A proline, its side chain closed into a rigid ring, sits in a helix near a β-strand of dihydrolipoamide acyltransferase from Aciduliprofundum. This site is the target for a 67-residue minibinder. All structures and binding outcomes here are computed, not measured.

Target: MEIPENVEYEYEVEVKEELTAKQIGLNVLVFSTPCLVQAMEIAALRCVEPYLPNTHTTVGTGICIKHLKATPLGDKVKVKARLIKADVPKLEFEVEAWDYKGKVGEGKHYRYIVEKKRFEDKIREMMK

Starting binder: GDDEIVVDFSVPFRGYDGEERESKVRARYRPRDNTIELELTNFVSVNPALLRRVAEAVARLRAAAER

Predicted starting complex, target first:
């Protein structure tokens, strides 16, 4: 499998109630830190998935980020991931996020390439 | 001083092989610039229990900083 160096993916999310801390049982109407983590994971996943065989995907194994400011309900957050190291099956990304007032967060994210069938079988087994 | 507030904890989860494992979390709050630093290791991104515990830890760090 061949993944281009420095490949990037960027997308935008609007902070809706399901992306606030209310989604996880807290009654706070700002973009939650866990949702920022999830958004950065999604950016990294989408960054490399087009270059993987159909039988493969990635799973997150670690993340180290700074969450610099709150983003209110209704505002938009742009999230970007850039592949900075590929030592297959290990992948390292720089991740960043912004809203219209400036930088929301930044850090490093680590993913591991897995075979979908084996991963799905393990998830099904875990849920039994 | 400008001491950072650090919370370290682990969240147990059952791994895909049926064995008990734990995700490790370090949450650090820096009052000087109101920054949360979050480090998660040994996790699977579809673990809602971990994310809930992280959100609670972050909320507690912010509350502690206001004292």
């Amino acid at each position: 499998m061949e993944i281009p160096e420095n490949v990037e993916y960027e997308y935008e999310v609007e902070v809706k109630e399901e992306l606030t801390a209310k989604q996880i049982g807290l009654n706070v109407l700002v973009f939650s830190t866990p949702c920022l983590v999830q958004a950065m994971e999604i950016a990294a996943l989408r960054c490399v998935e087009p270059y993987l065989p159909n039988t493969h995907t990635t799973v997150g194994t670690g993340i180290c980020i700074k969450h610099l400011k709150a983003t209110p309900l209704g505002d938009k957050v742009k999230v970007k991931a850039r592949l900075i190291k590929a030592d297959v099956p290990k992948l390292e990304f720089e991740v960043e996020a912004w809203d219209y007032k400036g930088k929301v967060g930044e850090g490093k994210h680590y993913r591991y390439i897995v075979e979908k069938k084996r991963f799905e079988d393990k998830i099904r087994e875990m849920m039994k | 001083g400008d001491d950072e507030i650090v919370v370290d904890f682990s969240v147990p989860f059952r791994g895909y092989d049926g064995e008990e494992r734990e995700s490790k979390v370090r949450a650090r709050y820096r009052p000087r610039d109101n920054t949360i630093e979050l480090e998660l290791t040994n996790f699977v991104s579809v673990n809602p229990a971990l994310l809930r515990r992280v959100a609670e830890a972050v909320a507690r760090l912010r509350a502690a900083a206001e004292r």

The binder's third strand pairs with the target, its Ile36, Leu38 and Leu40 making backbone hydrogen bonds to target His67, Ile65 and Ile63. Its helix covers that proline, target Pro34. Below, residues belong to the binder unless marked as the target's. Each design is made from, and compared with, the best so far, called the incumbent.

What happens with I36Q and E56S?

Prediction: The design is predicted to bind worse. Ile36 belongs to the paired strand, while helical Glu56 has no steady target contact. The mutant cannot be placed reliably, so its contacts are unknown.

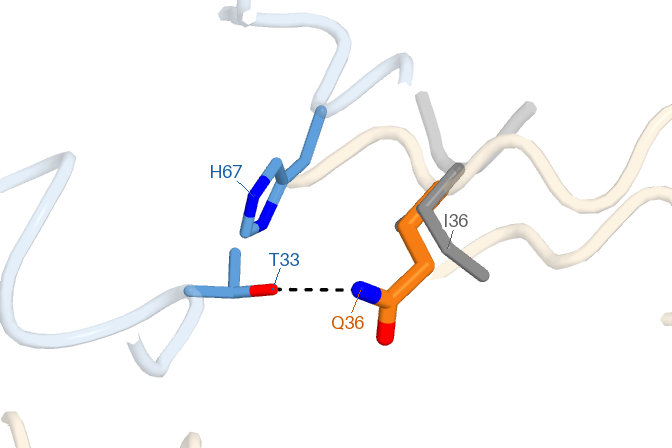
I36Q near target Thr33 and His67, with the old side chain gray, the new one orange and target residues blue. These views use one predicted model apiece and draw its polar contacts as dashes; the text follows the consensus of the predictions, so the two can differ.

How about I36F with E39N?

Prediction: Predicted affinity decreases. Both mutations alter the paired strand, where Glu39 rests against target Cys64. No dependable complex emerges, though asparagine's low preference for strands may contribute.

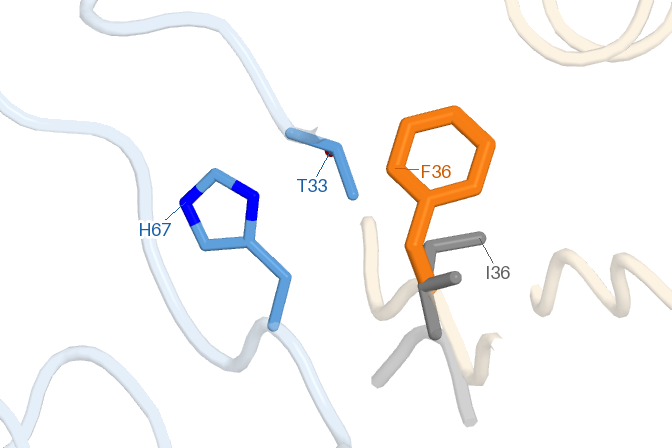
I36F beside target Thr33 and His67.

What do V44S and L51N do?

Prediction: They are predicted to weaken binding. Loop residue Val44 grazes target Gly60, and helical Leu51 covers target Pro34. The new arrangement is uncertain, but polar asparagine plausibly suits that nonpolar ring poorly.

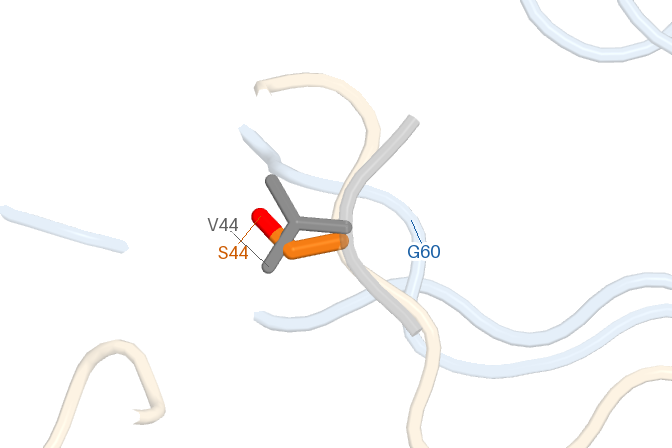
V44S next to target Gly60.

And Y16P, I36L and F43P together?

Prediction: This design is predicted to bind worse. It removes two aromatic loop residues, Tyr16 against target Phe119 and Lys122, and Phe43 against target Glu41 and Gly60 through Gly62. Prolines could also distort these loops, but no trustworthy structure confirms it.

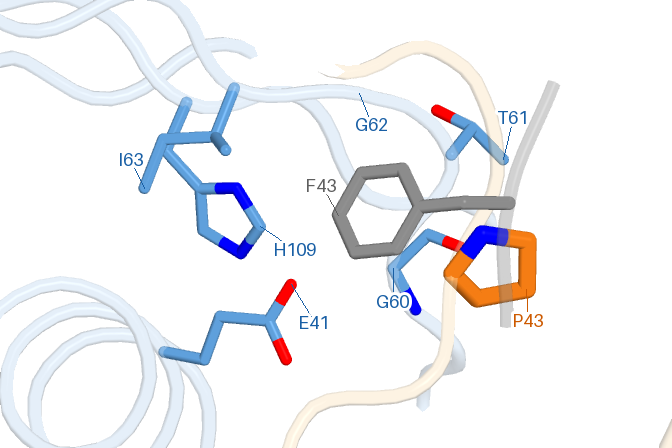
F43P with target Glu41 and Gly60 through Ile63.

What follows from E39F, L40W and V58K?

Prediction: Predicted affinity decreases sharply. In the incumbent, these positions touch target Cys64, Ile63 and Thr33, respectively. Large rings may crowd the strand, and lysine may bring charge into a packed spot, although the mutant's placement is unresolved.

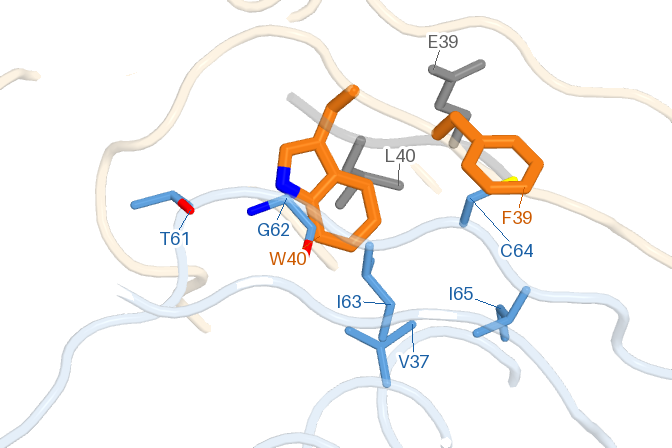
L40W and E39F laid onto the earlier pose, near target Val37, Ile63 and Cys64.

Where do R14T, A55Y and E56L lead?

Prediction: The binder is predicted to bind worse. Arg14 only brushes target Met126, whereas little Ala55 sits against target Ile24 and Pro34. Tyrosine may be too large there, an inference with no reliable complex behind it.

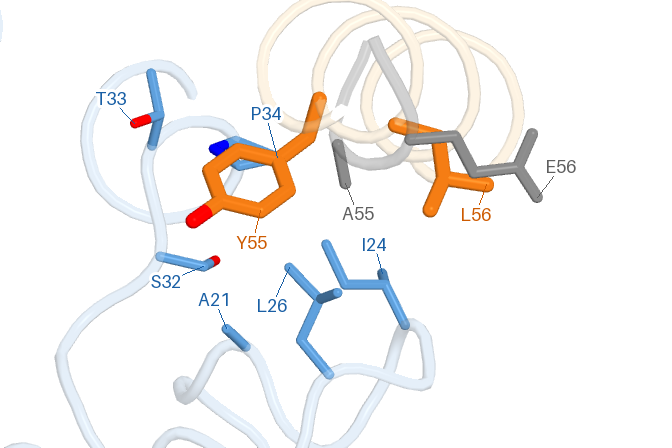
A55Y and E56L near target Ile24, Ser32 and Pro34.

What about Y16F, L38Q, F43V and R52H?

Prediction: Predicted affinity falls. Arg52 has no consistent partner, but the other mutations trim two contacting loop residues and make a paired strand position polar. With the new binding geometry uncertain, the cause stays open.

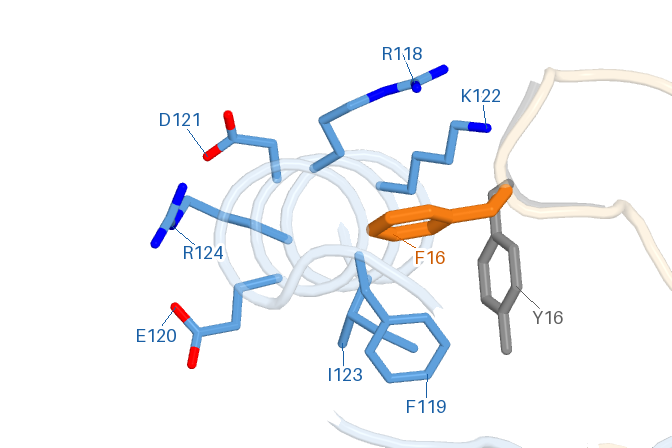
Y16F laid onto the earlier pose, near target Phe119 and Lys122.

How do Y16W and T35V fare?

Prediction: The design is predicted to bind better and becomes the incumbent. Trp16 keeps tyrosine's contact with target Phe119, while strand position 35 shifts from target Lys66 to target Leu68. Leu51 also reaches target Val37. Better hydrophobic packing is a reasonable explanation, though neither mutation is tested alone.

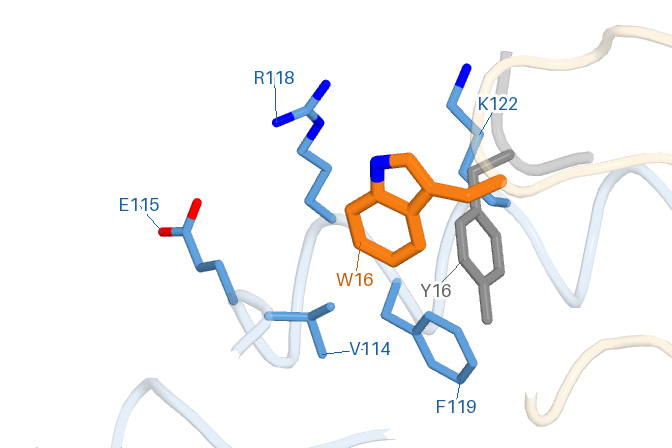
Y16W near target Val114, Phe119 and Lys122, with the old binder laid onto the new pose.

What comes of L40I, S45D and V46M?

Prediction: Predicted affinity increases greatly, and all three carry forward. Ile40 preserves leucine's contacts with target Ile63. Loop positions 45 and 46, previously against target Phe119, find new partners. Asp45 forms a salt bridge with target Arg111 and hydrogen bonds to the backbone of target Gly60, despite the like charge of target Glu41 nearby. Flexible, nonpolar Met46 lies against target Pro34, Val37 and Gln38, and its backbone bonds to target Glu41. This anchoring of the loop probably explains much of the shared gain.

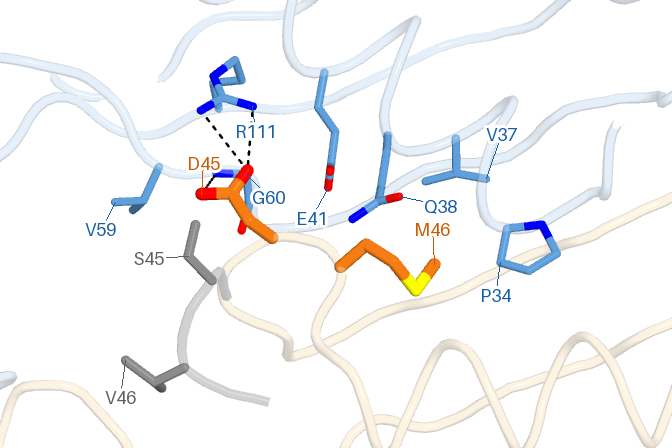
S45D and V46M near target Pro34, Glu41, Gly60 and Arg111, with the old binder laid onto the new pose.

What if I5L, D33T, F43T and A55D come together?

Prediction: The result is predicted to bind better and takes over as incumbent. Leu5 stays off the interface, and Thr33, like its predecessor, skims target Leu68. Thr43 gives up phenylalanine's broader packing but makes a backbone hydrogen bond to target Thr61 as Asn42 loses one. Asp55 stays on target Pro34, while Ala63 picks up target Ile24. These exchanges do not clearly explain the gain.

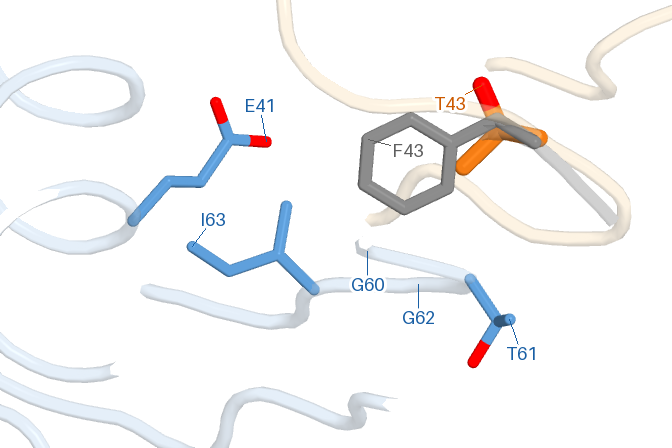
F43T beside target Thr61, Gly62 and Ile63.

How does the binder respond to I36R, E37Q, L38K and E66H?

Prediction: It is predicted to bind far worse. Glu66 is peripheral, but Glu37 leans on target Lys66 and Leu38 on target Ile65. No credible complex results; swapping two hydrophobic strand residues for positive charges may disrupt packing or folding.

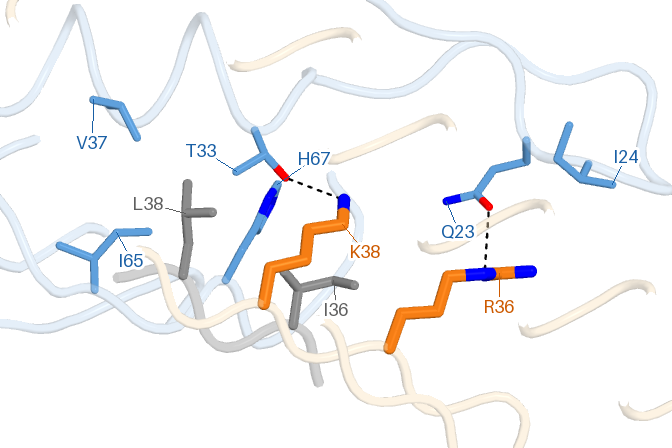
L38K and I36R near target Thr33, Ile65 and His67.

What do the aromatic mutations I36Y and L38F bring?

Prediction: Predicted affinity decreases steeply. Both backbone hydrogen bonds survive, yet Phe38 rests on target Thr33 where leucine met target Ile65, and Thr43 loses its packing against target Thr61. The rings may fit poorly even with the strands still paired.

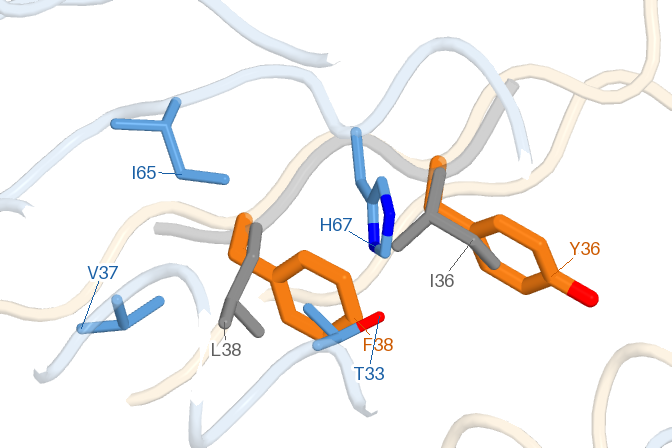
L38F and I36Y with target Thr33, Val37, Ile65 and His67.

And what of W16P with D45P?

Prediction: This pair is predicted to bind much worse. Pro16 still touches target Phe119, but Pro45 loses aspartate's salt bridge and hydrogen bond. Neighboring Met46 also lets go of target Pro34, Val37 and Glu41, suggesting that the loop is dislodged.

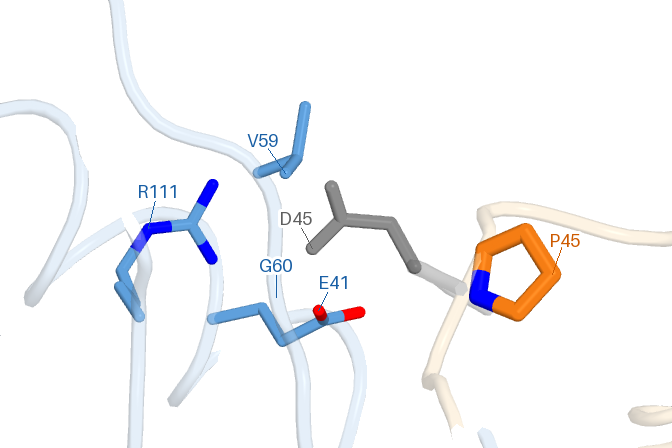
D45P near target Glu41, Gly60 and Arg111.

What results from I36S, N42Q, D45W and D55R?

Prediction: Predicted affinity drops greatly. Tryptophan cannot replace Asp45's salt bridge to target Arg111, and Arg55 reverses the charge beside target Pro34. The mutant has no reliable placement, so the strand mutation and the change near target Thr61 cannot be excused either.

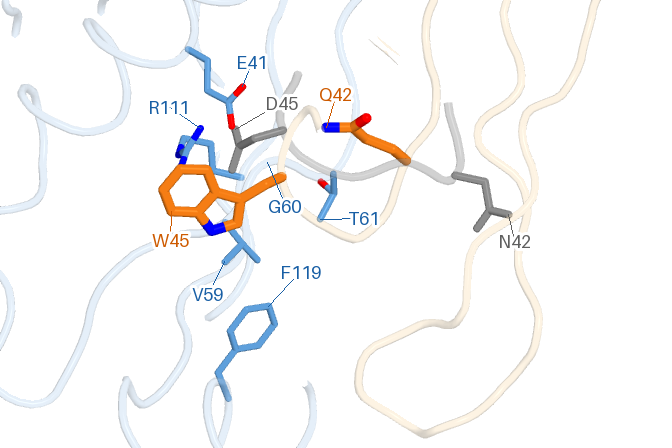
D45W and N42Q near target Gly60, Thr61 and Arg111.

How do E39D, I40V and V54Q compare?

Prediction: The design is predicted to bind far worse. The three positions keep their respective partners, target Cys64, Ile63 and Pro34. However, Leu38 loses packing on target Ile65, and Asp45 and Met46 lose hydrogen bonds. Shorter strand side chains or a more polar helix may shift the binder, despite new contacts with target Ile24.

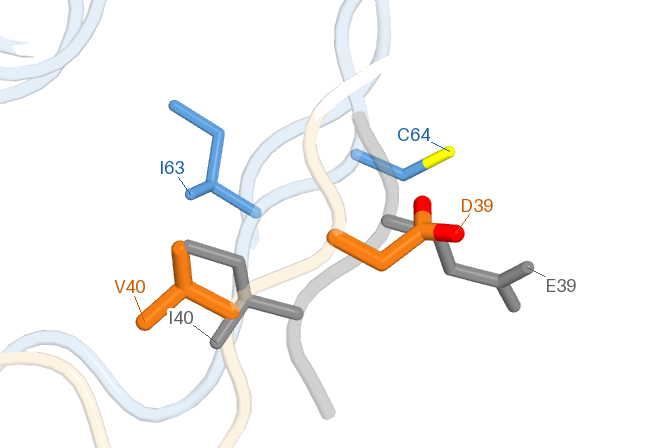
I40V and E39D beside target Ile63 and Cys64.

What is the effect of E37L, E39D, D45E and V54M?

Prediction: Predicted affinity decreases. Each position retains its main partners, with Glu45 still bridging to target Arg111. Met46, though, loses its contact with target Pro34 and its bond to target Glu41. Perhaps the longer acid displaces its neighbor.

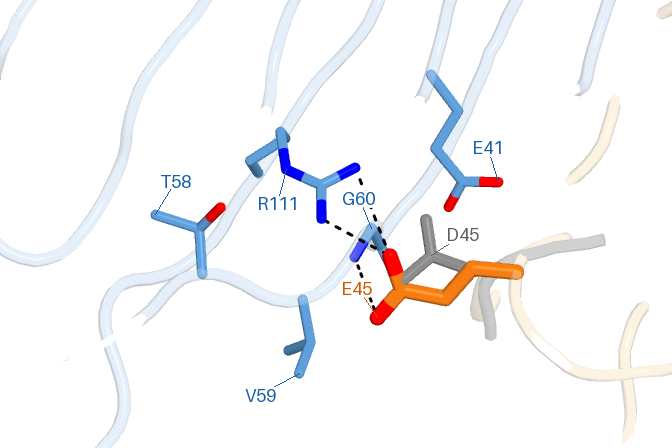
D45E with target Glu41, Gly60 and Arg111.

Where do N34D and V44G take the design?

Prediction: It is predicted to bind better and replaces the incumbent. Before and after, position 34 only skirts target His67 and Leu68, and position 44 target Glu41 and Gly60. Elsewhere, Asp17 and Asp55 gain hydrogen bonds to target Lys122 and Ser32, while Thr43 loses its bond to target Thr61. Glycine may relax the loop, but the local contacts offer no explanation.

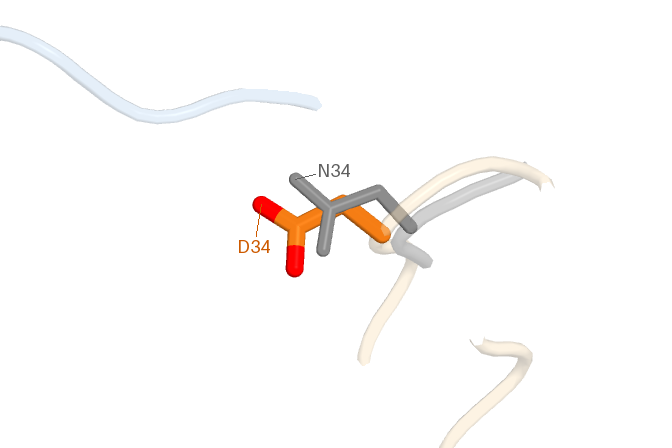
N34D, with no target residue close enough to draw.

What happens with D17F and I40F?

Prediction: Predicted affinity decreases markedly. Both keep their backbone bonds and add packing, Phe17 on target Arg118 and Lys122, and Phe40 on target Val37. Meanwhile Asp55 loses target Ala21 and Ser32, and Glu56 loses target Ile24. Added bulk may push the helix away.

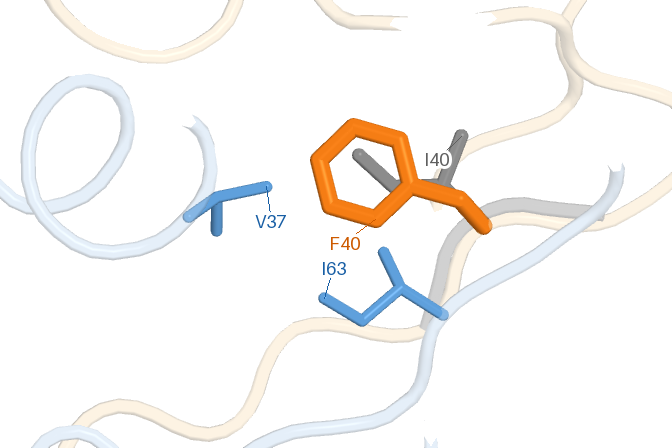
I40F beside target Val37 and Ile63.

The best design overall therefore carries I5L, Y16W, D33T, N34D, T35V, L40I, F43T, V44G, S45D, V46M and A55D. It is predicted to bind far better than the start, with a confidently modelled interface.

Final binder: GDDELVVDFSVPFRGWDGEERESKVRARYRPRTDVIELEITNTGDMNPALLRRVDEAVARLRAAAER

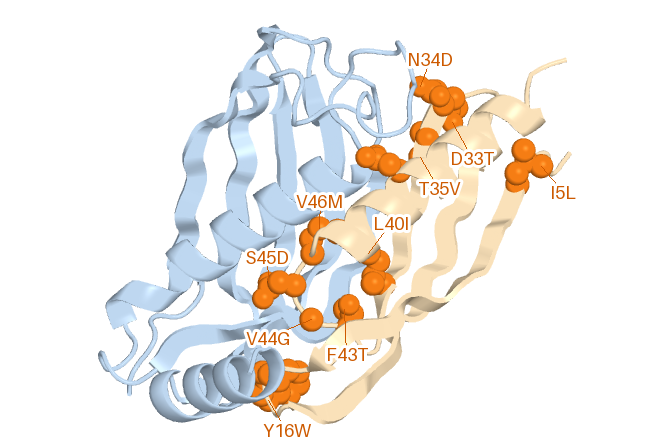
The final complex, with the target pale blue, the binder pale orange and mutated side chains as orange spheres.

So what does this target want? Because mutations come in groups, individual preferences remain inferences. The predictions favor a strand paired with target Ile63, Ile65 and His67, carrying aliphatic Ile40, Leu38 and Ile36. In the following loop, they favor a short acid at 45 for target Arg111 and Gly60, and methionine at 46 for target Pro34 and Val37. Around these sit aromatic Trp16 on target Phe119, Val35 on target Leu68, and a helix offering nonpolar Leu51 and Val54 to target Pro34, with compact Asp55 bonding to target Ser32. They disfavor designs with rings at 36, 38 or 40, polar or positive side chains at 36 or 38, polar replacements at 51, 54 or 58, bulky residues at 55, or any tested replacement of Asp45.